A nanobody against a SnoaL-like protein, substitution by substitution

An arginine sits on a loop of this SnoaL-like protein from Bacteroidota, bringing a positive charge to a site that also offers greasy strands and helical surface. The binder is a 112-residue nanobody. Nothing here was tested at the bench: both the structures and the effects on binding come from a model.

Target: MKNVTITLLFITQTFSVKSQSVLDSVRRLNSNEFRNDIAIRELIDSFAYYADRTKAQRQAALFVENGTLEIYRSEPDTSKPIVVLKGRKELEEAFKGLEKYNMTFHLNGQNSIKFGDDTTGIVQCLAHHIFFEDGKRILLTEAIRYYDTYTRQNNQWLFVKRKLIIDWEDKRLSTP

Starting nanobody: EVQLVESGGGLVQAGGSLRLSCVASGISISLSLLAWYRQPPGNERDWVATILWDFTNYADSVKGRFTVSRDNAKNTLYLQMNSLEPEDTATYYCWDVTADIWGQGTLVTVSS

A model of the two together, with the target as the first chain:
Amino acid sequence: MKNVTITLLFITQTFSVKSQSVLDSVRRLNSNEFRNDIAIRELIDSFAYYADRTKAQRQAALFVENGTLEIYRSEPDTSKPIVVLKGRKELEEAFKGLEKYNMTFHLNGQNSIKFGDDTTGIVQCLAHHIFFEDGKRILLTEAIRYYDTYTRQNNQWLFVKRKLIIDWEDKRLSTP
Amino acid sequence: EVQLVESGGGLVQAGGSLRLSCVASGISISLSLLAWYRQPPGNERDWVATILWDFTNYADSVKGRFTVSRDNAKNTLYLQMNSLEPEDTATYYCWDVTADIWGQGTLVTVSS
Repeated sequence: MKNVTITLLFITQTFSVKSQSVLDSVRRLNSNEFRNDIAIRELIDSFAYYADRTKAQRQAALFVENGTLEIYRSEPDTSKPIVVLKGRKELEEAFKGLEKYNMTFHLNGQNSIKFGDDTTGIVQCLAHHIFFEDGKRILLTEAIRYYDTYTRQNNQWLFVKRKLIIDWEDKRLSTP
Repeated sequence: EVQLVESGGGLVQAGGSLRLSCVASGISISLSLLAWYRQPPGNERDWVATILWDFTNYADSVKGRFTVSRDNAKNTLYLQMNSLEPEDTATYYCWDVTADIWGQGTLVTVSS
């Protein structure tokens, strides 16, 4: 009876100490990753927000100085990009092109952010563009995936690279 | 019904200039992502230039010599080719990337 009681007490104390240490480590890890996850999601959503407001300079500033955006029509590991934007100057010049639409709406959806040697993300976006051709109101919809690489500079998360994959497009008459 | 037709190819001496046209019919190219590709004899099709709105992007081998542009009123994509070299010999294709439509190509031959 004494040996059983001592064993049970030792097991419960040992388990309690290990659980508290693990819990503290999980809390620290979750707090840092959670905060970074929120900040990266805000970065991703800011890209869409600035696109829809045609804030080309602010949109380009979401990248590191030498950051890149590449546009693809199929998987990047088996294809070449059809557009390559290198550095904030080219990014800003290209993003000004969104002014040519009457309206845009970029809706971000499912994403997966992975922390490791590199911080990477996969982001889905459904982009809508309204414009006029020959007096007809046109809706262009693009189903987009991003393969992102992020870095932290001066306490801000920035894009190092965005690989934009246009999975499909749909161009049709739009009725108001 | 919907097609892209390239024209303006031909034989030209090294150092010369040539302007290719790609006329679209059945679709508007006004806000399309548009590209020029070329296929040298016996080789794969290589990217040459892209136009996205007013932004233009060039392969290193043609940068400074070639200019892509478009005229929305004529529904036409252009490639101005200057300082042509024998290595520029190829069949040139236009691609409306947004509509995923290719032209049939125009041959450019640059003689030494």

Numbering runs sequentially along each chain, without an antibody scheme. At the start, the nanobody's CDR1 reaches target F131 and E133, CDR2 covers the helical surface and the strand around V84, and CDR3 meets the arginine, R73. Each round edits the baseline, the best design so far.

The first round, W53->F + T98->A, is predicted to bind more tightly and becomes the baseline. In CDR2, the smaller ring gives up tryptophan's hydrogen bond to target Y101 and its contact with A94, but still lies against G97, L98, K100 and Y101. In CDR3, alanine trades target L140 for I166, and its backbone hydrogen-bonds to R73. Either substitution could account for the gain.

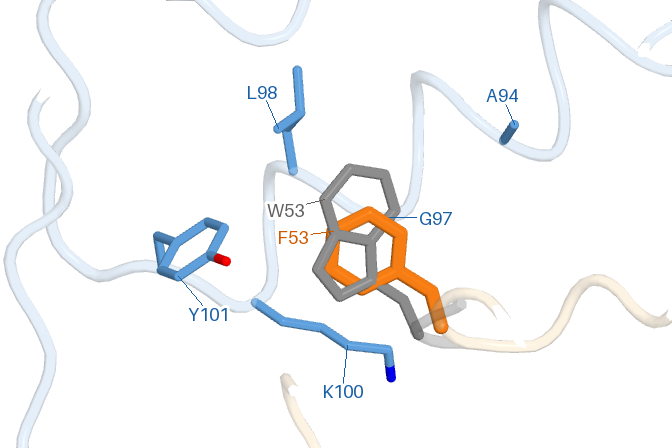
W53->F near target G97, L98, K100 and Y101, with the old side chain gray, the new one orange and the target's residues blue. Here and below, any dashes link polar atoms that lie close in one sampled model; a bond that most other predictions lack is treated as absent in the text.

With V97->F + D100->H, both in CDR3, the nanobody is predicted to bind far worse, and the model cannot place it reliably. Valine had nestled against target R73 and I82, while aspartate only grazed R73. The ring may be too bulky, or the lost negative charge may matter.

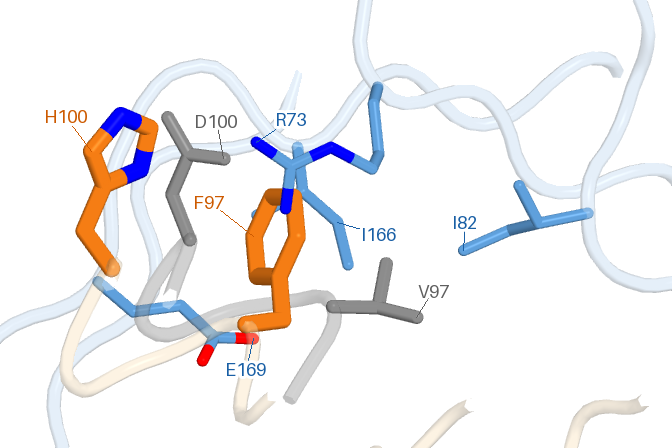
V97->F + D100->H with target R73, I82, I166 and E169.

N57->Q in CDR2 is predicted to strengthen binding and is carried forward. Both amides hydrogen-bond to the backbone of target V84, while binder T50 loses its packing on target I82. Glutamine's extra carbon might ease the bond's geometry, but the contacts show no clear reason for the gain.

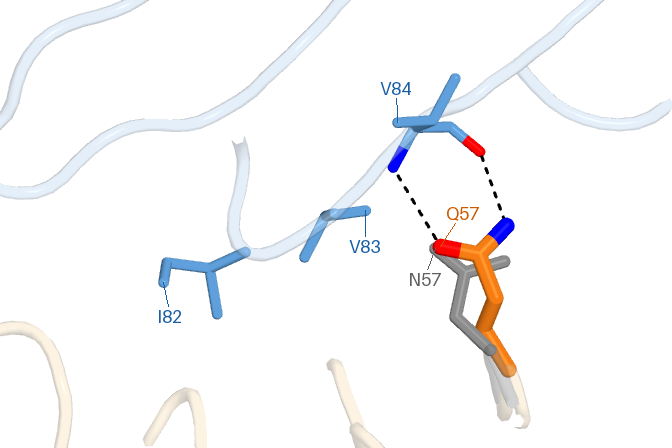
N57->Q beside target I82, V83 and V84.

L31->Y + F53->Q is predicted to destabilize the complex severely, leaving no trustworthy pose. CDR1's leucine had touched target K100, Y101 and F131, sharing the first two with the CDR2 phenylalanine. Enlarging one while making the other polar plausibly spoils their joint hydrophobic fit.

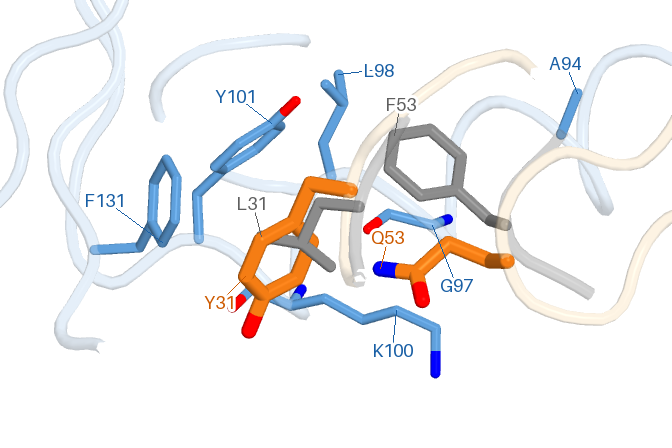
L31->Y + F53->Q laid onto the earlier pose, with target L98, K100, Y101 and F131.

Next comes S28->R + W95->A, predicted to bind much more weakly. In CDR1, serine's hydrogen bonds to target E133 and K171 give way to one between arginine and the backbone of F132. In CDR3, alanine cannot replace tryptophan's coverage of target R73 and I82, and binder V97 also loses R73. Both changes remove contacts, so neither can be singled out.

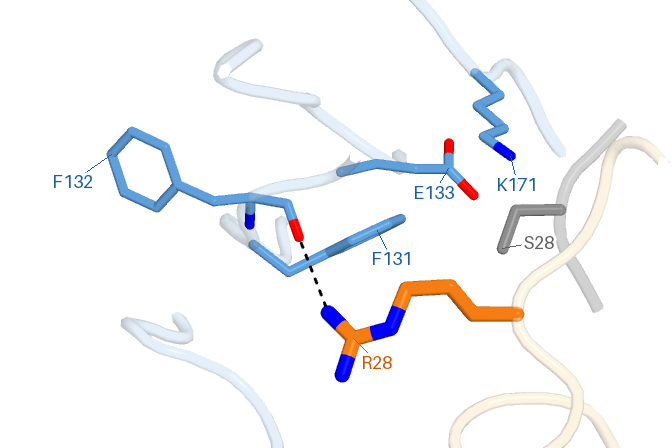
S28->R near target F132, E133 and K171.

S28->N + A99->V is predicted to weaken binding. Asparagine holds target E133 through its own backbone, but serine's side-chain hydrogen bond and the link to K171 are gone. The CDR3 valine settles against target E169 as neighboring binder A98 loses both I166 and E169, perhaps a poor exchange.

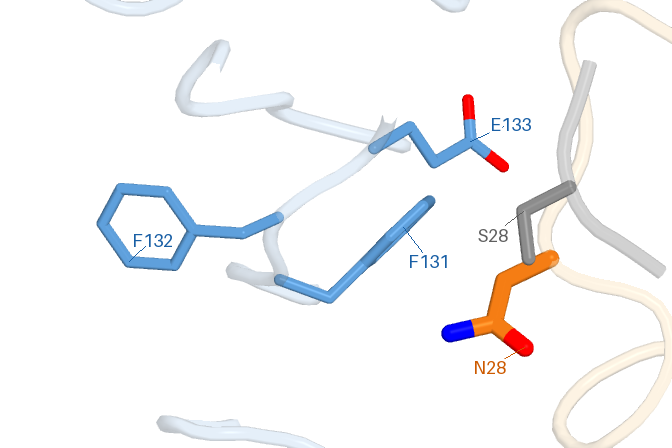
S28->N near target F131, F132 and E133, with the old binder laid onto the new pose.

S28->T alone is predicted to bind about as well as the baseline, which stays in place. Threonine retains a hydroxyl and the hydrogen bond to target E133, while the backbone bond to K171 passes to binder G26. The two small alcohols appear to do much the same job.

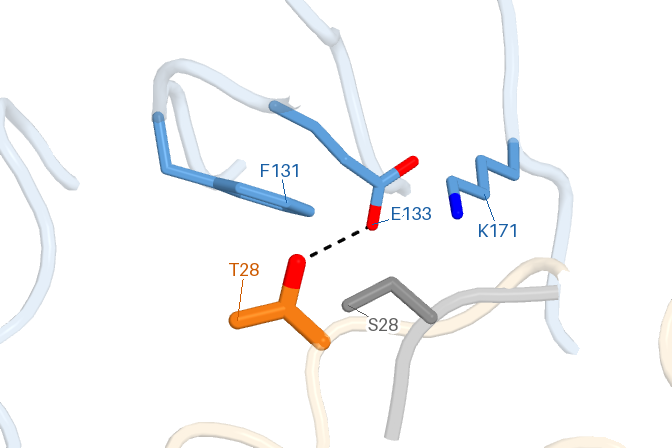
S28->T with target F131, E133 and K171.

The pair S32->N + V97->L is predicted to bind far more weakly. Serine hardly reached target K171, and the CDR1 asparagine hydrogen-bonds to it. Leucine, however, leaves target R73 and I82 for I166 and E169, and binder positions 97 and 98 both lose their backbone bonds to R73. That lost grip may outweigh the new bond.

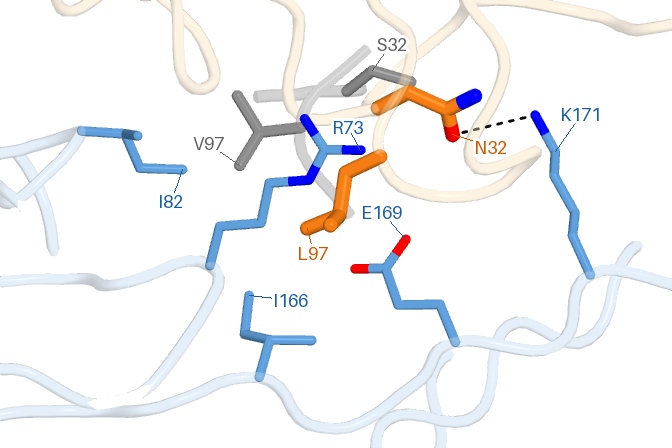
S32->N + V97->L among target R73, I82, I166, E169 and K171.

F53->N is predicted to weaken binding sharply. Asparagine still touches target G97 and K100 but no longer reaches L98 or Y101. As a lone substitution, it is good evidence that this patch favors a broad hydrophobic ring over a short amide.

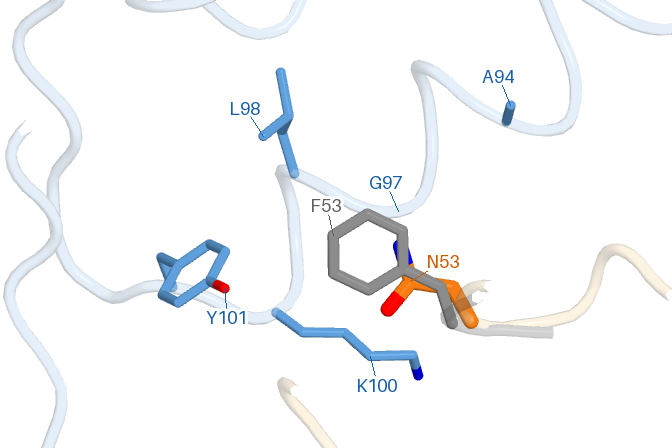
F53->N against target G97, L98, K100 and Y101.

After L33->I + A98->W, the design is predicted to bind worse. Branching closer to the backbone, the CDR1 isoleucine touches target I71 instead of V83. Tryptophan keeps alanine's backbone bond to target R73 and its contact with I166, but swaps E169 for E142. These trades do not reveal where the cost lies.

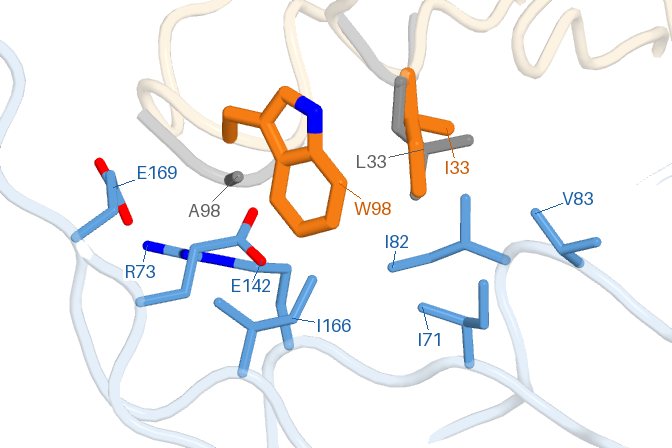
L33->I + A98->W with target I71, R73, V83, E142, I166 and E169.

S28->T + T56->K is predicted to stabilize the complex and becomes the baseline. Threonine keeps serine's bonds to target E133 and K171. Elsewhere, binder L33 and T50 gain packing on target I82, and L52 on I71. Since S28->T alone made little difference, the CDR2 lysine or the combination probably helps. Yet position 56 has no lasting target contact before or after, so the mechanism is unclear.

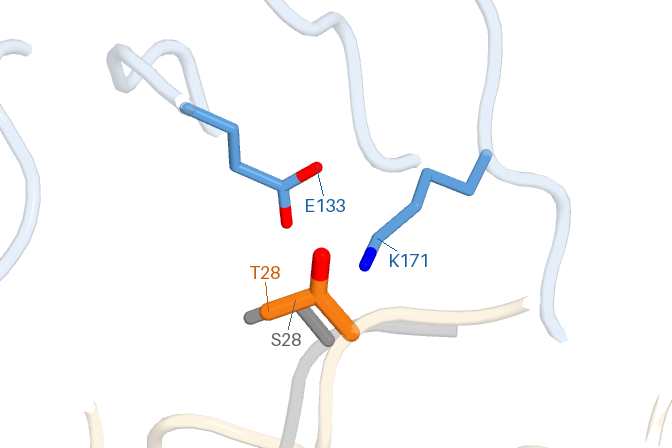
S28->T beside target E133 and K171.

V97->E + D100->Q is predicted to bind much worse. Glutamate forms a salt bridge with target R73 and still touches I82, but valine's backbone bond to R73 disappears, as does aspartate's contact with it. Holding a carboxylate against greasy I82 may also carry a cost in shedding water.

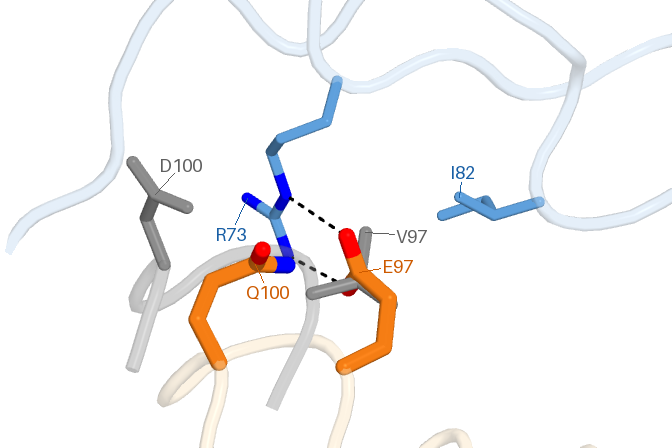
V97->E + D100->Q with target R73 and I82.

A35->Q, at the end of CDR1, is predicted to destabilize the complex greatly. Where alanine only brushed target I82, glutamine hydrogen-bonds to its backbone. Binder T50 loses its own bond and packing there, and L52 loses target I71. The longer side chain seems to displace an existing partner.

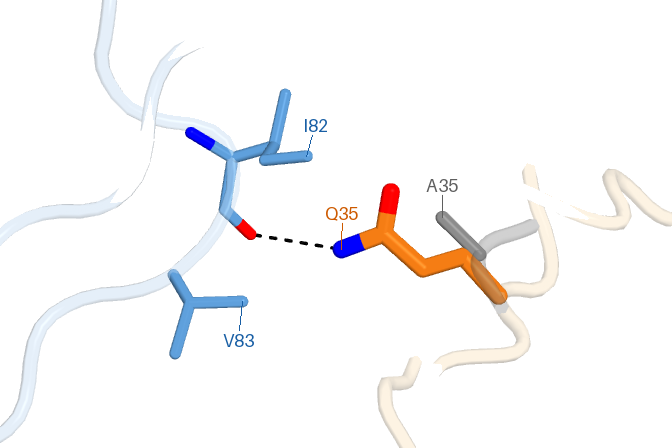
A35->Q next to target I82 and V83.

S32->R + L33->F is predicted to weaken binding by a wide margin. Serine had only skimmed target Y101, whereas arginine forms a salt bridge with E169. Phenylalanine extends leucine's contact with I82 to I71, V83 and I166. Binder T28 and L52 lose contacts, so crowding is possible, but the contacts do not explain so large a drop.

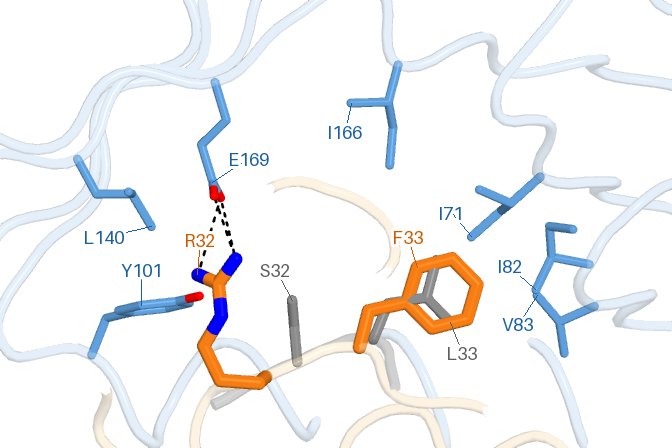
S32->R + L33->F with target I71, I82, V83, I166 and E169.

F53->Y + K56->T is predicted to bind more weakly. Tyrosine keeps target G97, K100 and Y101 but loses L98, perhaps because its hydroxyl suits that nonpolar spot poorly. Position 56 still makes no stable contact, though removing the lysine could contribute.

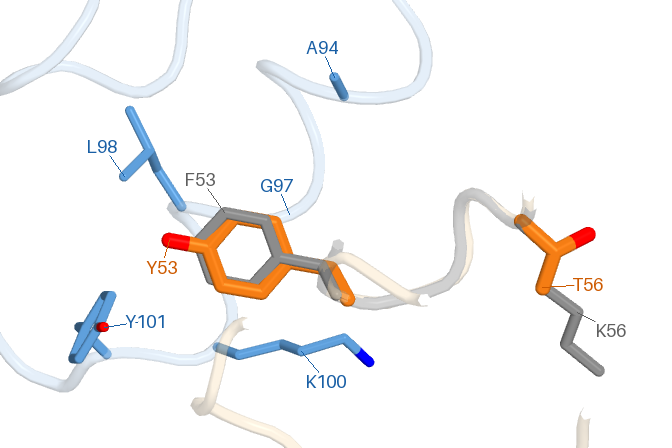
F53->Y + K56->T near target G97, L98, K100 and Y101.

The best design carries S28->T + W53->F + T56->K + N57->Q + T98->A. It is predicted to bind far more tightly than the starting nanobody, with a confidently modelled interface.

Final nanobody: EVQLVESGGGLVQAGGSLRLSCVASGITISLSLLAWYRQPPGNERDWVATILFDFKQYADSVKGRFTVSRDNAKNTLYLQMNSLEPEDTATYYCWDVAADIWGQGTLVTVSS

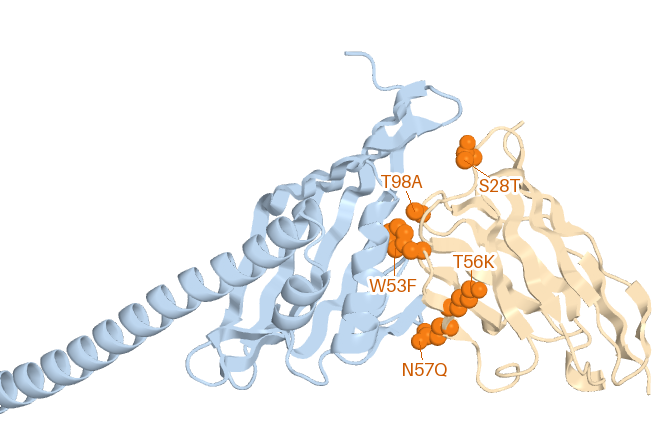
The final complex, with the target pale blue, the binder pale orange and the side chains that differ from the start as orange spheres.

For this target, the predictions favor phenylalanine at binder position 53 against target G97, L98, K100 and Y101, supported by L31, F55 and a salt bridge from D54 to target K100. Along the target's strands, they favor a small hydroxyl at binder 28 for E133, glutamine at 57 for the backbone of V84, and alanine at 35, leaving T50 room to bond with I82. Binder L33, W95 and V97 cover target I82, while the backbones of V97 and A98 hold R73. Lysine at binder 56 may help without touching the target.

The predictions argue against a polar amide at binder 53 or glutamine at 35. They also disfavor bulk at 32 and replacing V97, although those changes only came in pairs. Several variants gained a hydrogen bond or salt bridge and were still predicted to bind far worse, so a new contact should be weighed against those it displaces.